# A nanobody against a PqqD family protein

The starting design was a 122-residue nanobody, modelled with its CDR loops against the strands of a PqqD family protein from the Terrabacteria group.

Target: MVSMRVSLPADVLVRRLKTESVLLSLRSEQYFGLDAVGTRMWEVLTTSESVEAACTLLLGEYDVEAAVLRQDALNLIAELVRHGLLETSDE

Starting nanobody: QVQLVESGGGSAQPGGSLRLSCAVSGSFDLILEMGWFRQAPGKQRELVARINIFLDTINYADSVKGRFTISRDNGWNTVYLQSNSLKPEDSAVYYCNVKALRGPGSPAYDYWGQGTQVTVSS

Computed backbone of the complex, before any changes:
């Protein structure tokens, strides 16, 4: 199975506001807001070796079904990629 | 819902001044940018001035630098455009623009006022 990894593009800025975050792509001029859970998911996703590794870590932090967490992570990734705020690679 | 209401437009002589205002009201999470655009007949809408609150910067179109000043009041509920040394080329409909988050888990959206006419006699 191909392991997906996410990374933060060089032209994306992040401002943390207490437990929430605002992301800005300087290239696309798109902003996106993240609540506390979204911010934590984004942090773990962007610092983990793969989405699978990120989800394993997040399952230890949240009381949620694994399939639900994985789908939430994939939905967040898809949304941020659509706005130019994340990149993915299949390695 | 976000509403933007412009005022302060009208007629001026060359070299005159007008102060445009835009009152921002409604339900939003966070305002990220506030600005003014203008559109003359037969032309594309163009940026005049913008405050970027996220980056803490202000930008002006080259055509208005040194003549126009953008500002906002405390609490970022009203944005102003002080338009000095007006020229006939400044005649246009001026639009207030706000880019704001509606809430977490969503992108920011652009909101536009209805526009206010500025006419500088030739």
């Amino acid at each position: 199975m191909v392991s997906m990894r996410v990374s933060l593009p060089a032209d994306v800025l992040v401002r943390r506001l207490k437990t929430e975050s605002v992301l800005l792509s300087l290239r696309s001029e798109q902003y996106f807001g993240l609540d506390a859970v979204g911010t934590r998911m984004w942090e773990v996703l962007t610092t983990s070796e793969s989405v699978e590794a990120a989800c394993t870590l997040l399952l230890g932090e949240y009381d949620v079904e694994a399939a639900v967490l994985r789908q939430d992570a994939l939905n967040l990734i898809a949304e941020l990629v659509r706005h130019g705020l994340l990149e993915t690679s299949d390695e | 819902q976000v509403q933007l209401v412009e005022s302060g437009g009208g007629s001026a002589q060359p070299g005159g001044s007008l102060r445009l205002s835009c009152a921002v009201s409604g339900s939003f999470d966070l305002i990220l940018e506030m600005g003014w655009f203008r559109q003359a007949p037969g032309k594309q809408r163009e940026l005049v001035a913008r405050i970027n609150i996220f980056l803490d910067t202000i930008n002006y179109a080259d055509s208005v630098k040194g003549r126009f000043t953008i500002s906002r009041d405390n609490g970022w509920n009203t944005v102003y455009l002080q338009s000095n040394s007006l020229k006939p080329e400044d005649s246009a409909v001026y639009y207030c623009n706000v880019k704001a988050l509606r809430g977490p888990g969503s992108p920011a959206y652009d909101y536009w006022g209805q526009g206010t006419q500025v006419t500088v006699s030739s």

Numbering is sequential along each chain, not an antibody scheme. The binder's CDR3 made backbone hydrogen bonds to the target's Tyr31 and Gly33, while Phe54 in CDR2 lay against the target's Leu13, Arg15, Val22, Leu24 and Tyr31. All structures and binding changes here were computed, and none was checked by measurement. Each round edited the reference, meaning the best binder so far.

Round 1. With proline in place of Leu101 and tyrosine in place of Pro104, predicted binding fell far short of the starting reference. Tyr104 reached more of the target, but Pro101 gave up leucine's packing on the target's Val22, Phe32 and Gly33, a plausible cause.

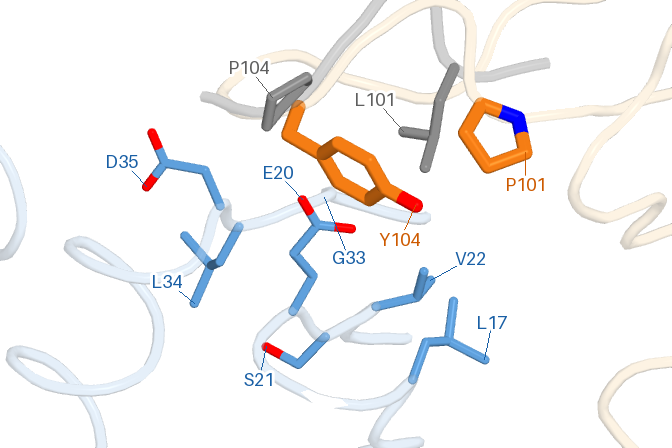
Proline and tyrosine in place of Leu101 and Pro104 near the target's Val22, Gly33 and Asp35, with old side chains gray, new ones orange and target residues blue. Each close-up shows one of several predicted models, with close polar atoms joined by dashes; some don't hold up in repeat predictions, and the text doesn't count them.

Round 2. With leucine in place of Pro107, the binder was predicted to bind tighter, and this became the reference. Leucine kept proline's contacts with the target's Phe32 and helical His83 and added Gln30, suggesting that a longer hydrophobic side chain filled the site better.

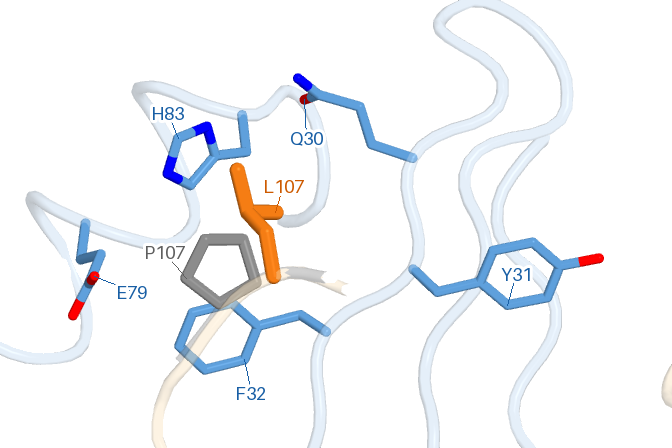
Leucine in place of Pro107, beside the target's Gln30, Phe32 and His83.

Round 3. With leucine in place of Phe54, predicted affinity decreased. The backbone hydrogen bond to the target's Arg15 survived, but contact with its Leu13 went. The aromatic ring probably covered this largely hydrophobic patch more fully.

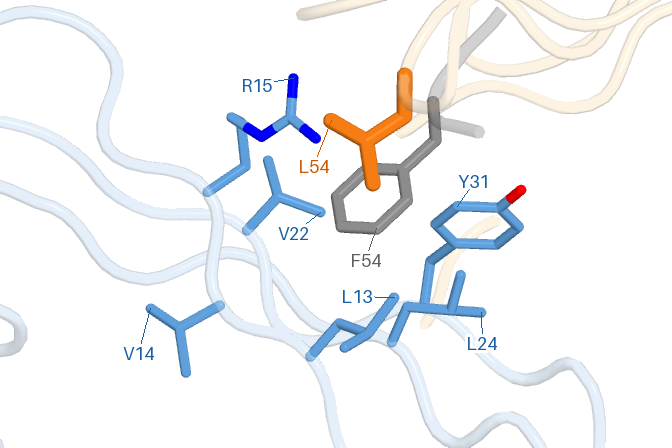
Leucine in place of Phe54, among the target's Leu13, Arg15 and Leu24.

Round 4. Isoleucine in place of both Leu32 and Phe54: modelled binding deteriorated. Ile32 gained the target's Val22, but Ile54 retained only Arg15, and the binder's Glu33 lost its hydrogen bond to the target's Tyr31. Either loss could have mattered.

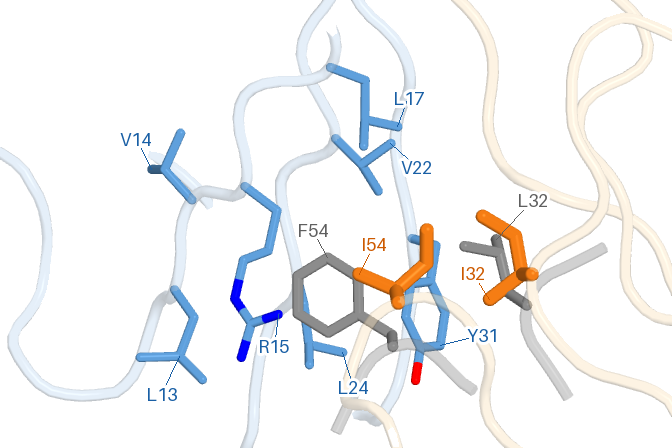
Isoleucines in place of Leu32 and Phe54, near the target's Arg15, Val22 and Tyr31.

Round 5. With phenylalanine in place of Leu101, proline in place of Gly105 and valine in place of Leu107, computed binding trailed the reference. Phe101 added contacts and Val107 kept leucine's partners. Pro105, lacking an amide hydrogen, lost the backbone bond to the target's Gly33, which may have outweighed the extra packing.

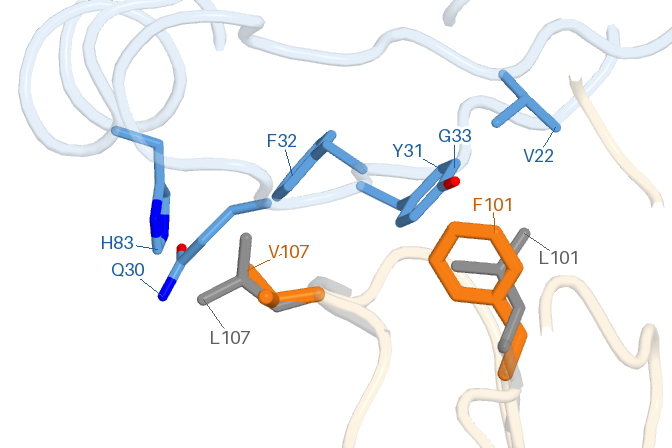
Phenylalanine and valine in place of Leu101 and Leu107, near the target's Val22, Phe32 and His83.

Round 6. With asparagine in place of Gly105 and histidine in place of Ser106, predicted binding paralleled the reference, which stayed. Both kept their backbone bonds to the target's Gly33, and Asn105 added hydrogen bonds to its Asp35. Packing lost at the binder's Leu101 and Ala108 perhaps offset that gain.

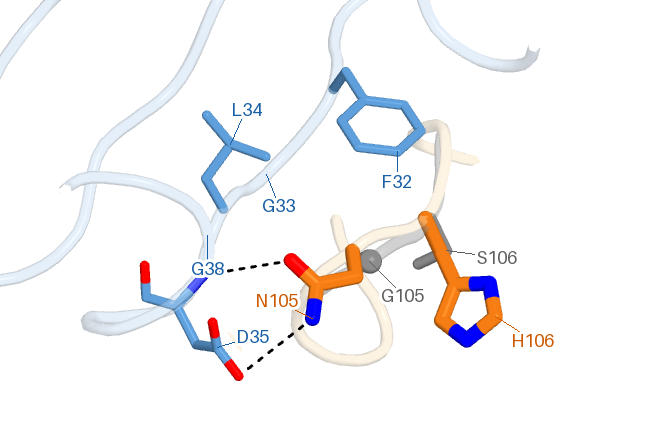
Asparagine and histidine in place of Gly105 and Ser106, beside the target's Gly33 and Asp35.

Round 7. With phenylalanine in place of both Leu32 and Leu101, and threonine in place of Ser106, the binder was expected to bind more loosely. Phe101 again touched more of the target, but the binder's Glu33 and Leu55 lost the target's Tyr31 and Leu24, respectively. The added bulk may have displaced them.

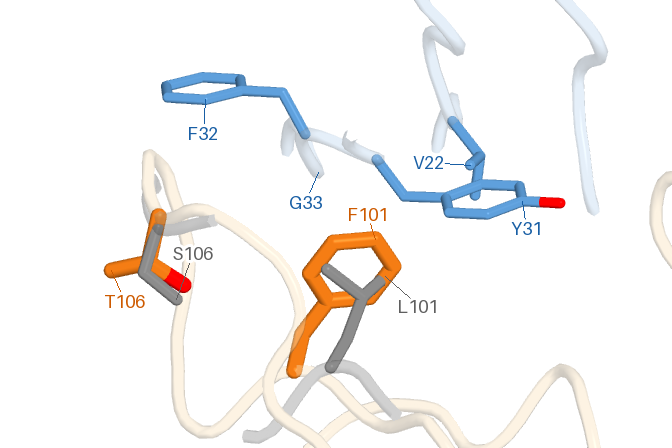
Phenylalanine and threonine in place of Leu101 and Ser106, near the target's Tyr31 and Gly33.

Round 8. With serine in place of Glu33, phenylalanine in place of Leu101 and isoleucine in place of Gly105, predicted affinity dropped sharply. The complex could not be modelled reliably, so contacts offered no explanation, although serine is probably too short to replace glutamate's hydrogen bond to the target's Tyr31.

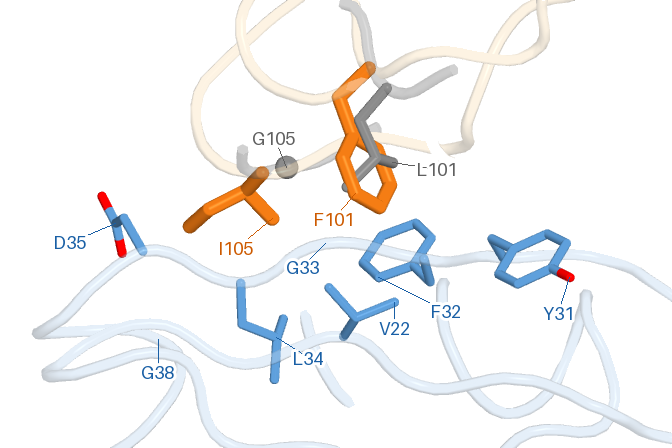
Phenylalanine and isoleucine in place of Leu101 and Gly105, with the target's Tyr31 through Asp35.

Round 9. Leucine in place of both Ile53 and Pro104, and arginine in place of Gly103: modelled binding held steady, leaving the reference unchanged. Leu53 kept the backbone bond to the target's Arg15, and Arg103 found no lasting partner. Leu104 extended proline's contact with the target's Asp35 to Glu20, Gly33 and Leu34, without net benefit in this combination.

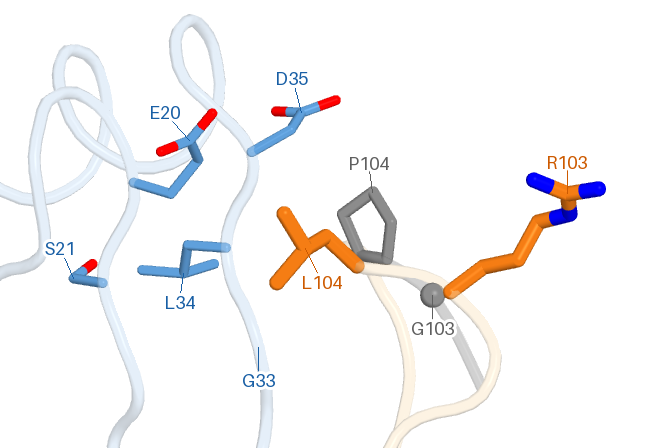
Arginine and leucine in place of Gly103 and Pro104, near the target's Glu20 and Asp35.

Round 10. With proline in place of Phe54, valine in place of Leu101 and threonine in place of Ser106, computed binding lagged far behind the reference. Pro54 held only the target's Arg15, and Val101 only its Gly33. Shrinking both side chains probably removed too much hydrophobic packing.

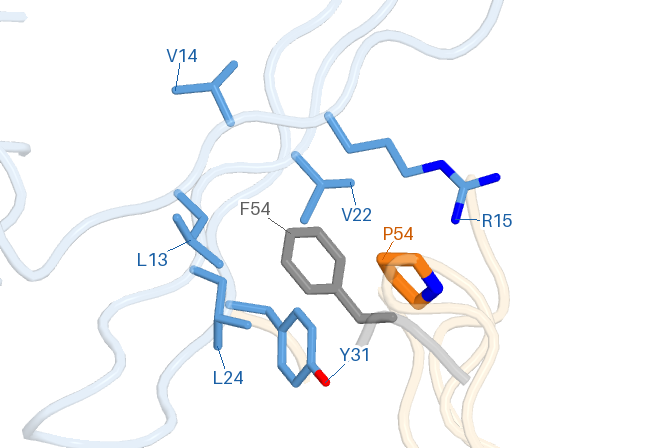
Proline in place of Phe54, facing the target's Arg15, Val22 and Leu24.

Round 11. With leucine in place of Pro104, arginine in place of Ser106 and glutamate in place of Tyr109, the variant was predicted to outperform the reference, and replaced it. Leu104 packed as in round 9, Arg106 kept the backbone bond to the target's Gly33, and position 109 still made no steady contact. The binder's Asp29 also no longer sat near the like-charged Glu20 of the target. Round 9 shared that relief, so the contacts did not explain the difference.

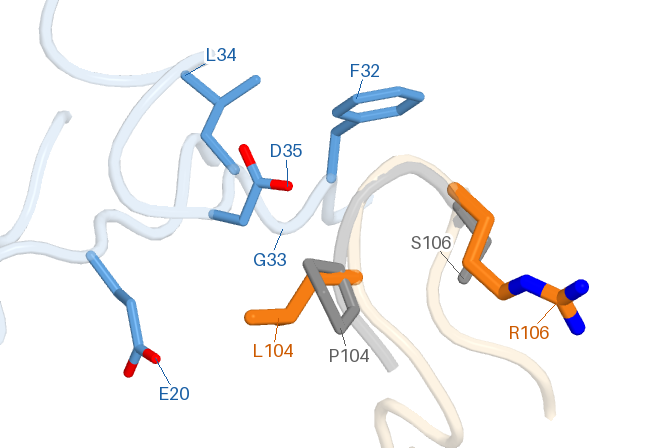
Leucine and arginine in place of Pro104 and Ser106, beside the target's Glu20, Gly33 and Asp35.

Round 12. With proline in place of Ala108, the binder was predicted to bind far more loosely. The backbone bond to the target's Tyr31 vanished, as expected without an amide hydrogen, and the binder's Leu101 and Leu104 lost packing. A new salt bridge from its Arg106 to the target's Glu79 evidently could not compensate.

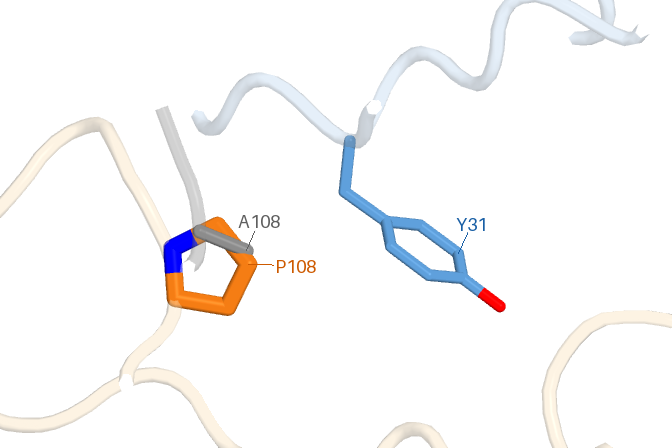
Proline in place of Ala108, against the target's Tyr31.

Round 13. With isoleucine in place of Leu30 and asparagine in place of Gly105, predicted affinity increased, and both edits were carried forward. Ile30 settled onto the target's Leu17 and Val22, which leucine had only grazed. Asn105 kept the bond to the target's Gly33 and hydrogen-bonded to both the backbone and side chain of Asp35. Either edit, or both, could have been responsible.

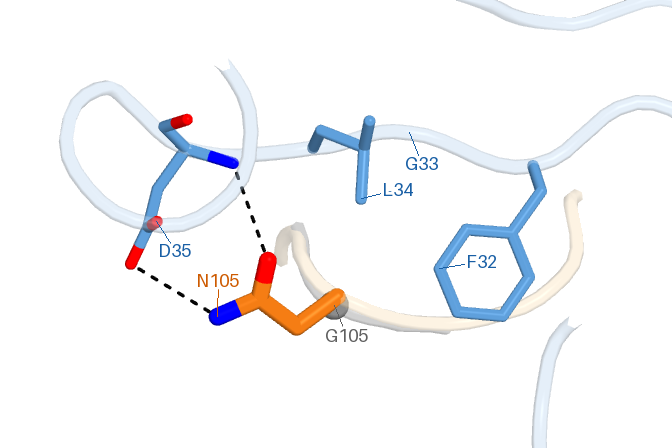
Asparagine in place of Gly105, beside the target's Gly33 and Asp35.

Round 14. Asparagine in place of Leu32: modelled binding held level, and the reference stayed. Asparagine packed on the target's Tyr31 as leucine had, suggesting that this contact did not require a hydrophobic side chain.

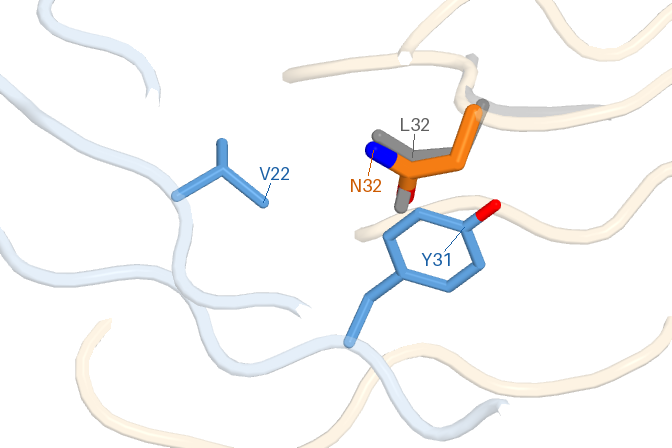
Asparagine in place of Leu32, near the target's Val22 and Tyr31.

Round 15. With phenylalanine in place of Ile30, computed binding resembled that of the reference, which was kept. The ring retained the target's Leu17 and exchanged its Val22 for Glu20, apparently an even trade.

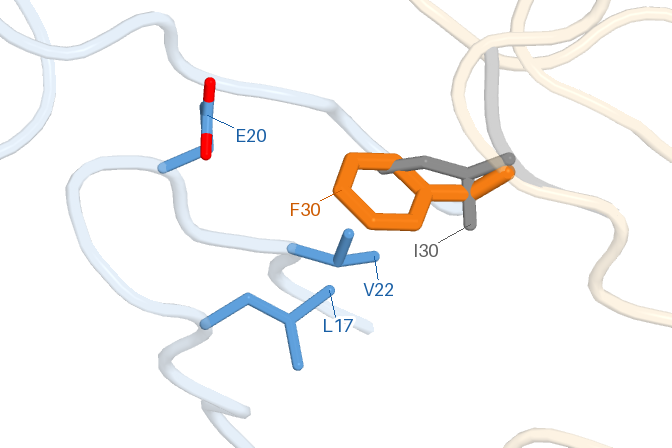
Phenylalanine in place of Ile30, among the target's Leu17, Glu20 and Val22.

Round 16. With isoleucine in place of Asn52, valine in place of Leu104 and proline in place of Leu107, the variant was predicted to underperform the reference badly. Ile52 could not make asparagine's hydrogen bond to the target's Tyr31, Val104 reached only its Asp35, and Pro107 lost its Gln30. These losses probably accumulated, despite a new salt bridge from the binder's Arg50 to the target's Glu29.

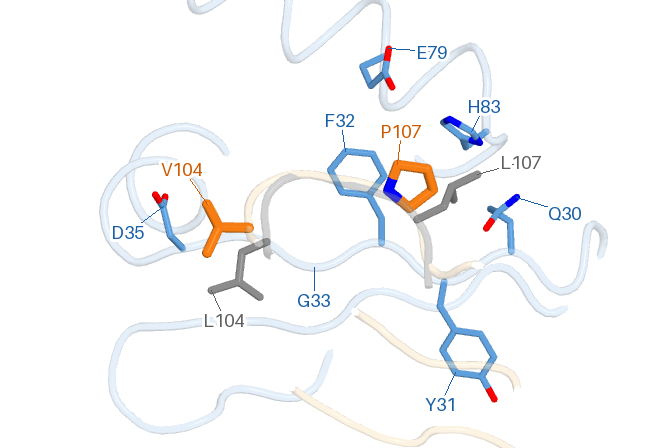
Valine and proline in place of Leu104 and Leu107, near the target's Gln30, Asp35 and His83.

Round 17. With glutamate in place of Leu104, the binder was expected to bind more loosely. Glu104 made no lasting contact, and neighbouring Asn105 lost its hydrogen bonds to the target's Gly33 and Asp35. Repulsion from the target's acidic Glu20 and Asp35 probably pushed the loop away.

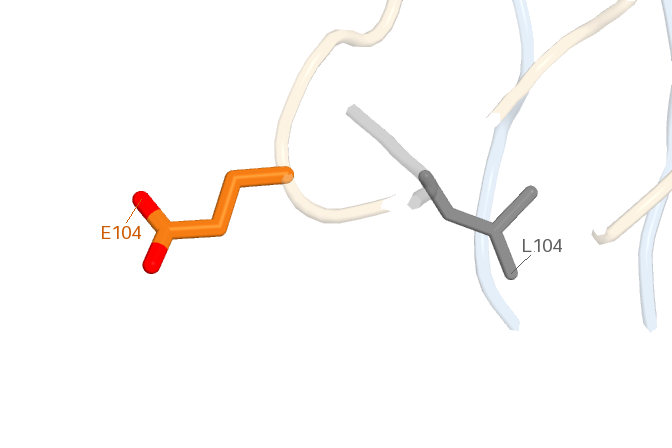
Glutamate in place of Leu104, with the earlier binder overlaid on the new pose and no target residue near enough to draw.

The best design came from round 13 and was predicted to bind far better than the start, with a confidently modelled interface. It carried the new Ile30, Leu104, Asn105, Arg106, Leu107 and Glu109.

Final nanobody: QVQLVESGGGSAQPGGSLRLSCAVSGSFDIILEMGWFRQAPGKQRELVARINIFLDTINYADSVKGRFTISRDNGWNTVYLQSNSLKPEDSAVYYCNVKALRGLNRLAEDYWGQGTQVTVSS

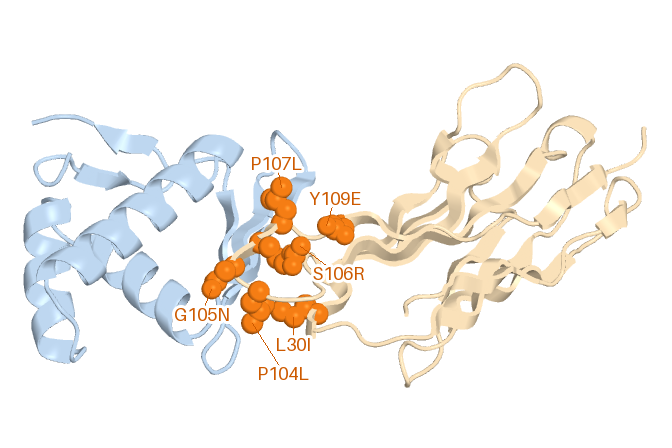
The final complex, with the target pale blue, the binder pale orange and side chains changed from the start as orange spheres.

The predictions favored a CDR3 whose backbone at 105, 106 and 108 bonded to the target's Gly33 and Tyr31, with Glu33 and Asn52 of the binder also hydrogen-bonding to that tyrosine. They favored an aromatic ring at binder position 54, over the target's Leu13, Val22 and Leu24, and leucine at 107, against its Gln30, Phe32 and His83. Less certainly, they supported leucine at 101 and 104, asparagine at 105 facing the target's Asp35, and a hydrophobic residue at 30, while 32 tolerated asparagine. They argued against proline at 108 and probably at 101 and 105, smaller side chains at 54, and negative charge at 104.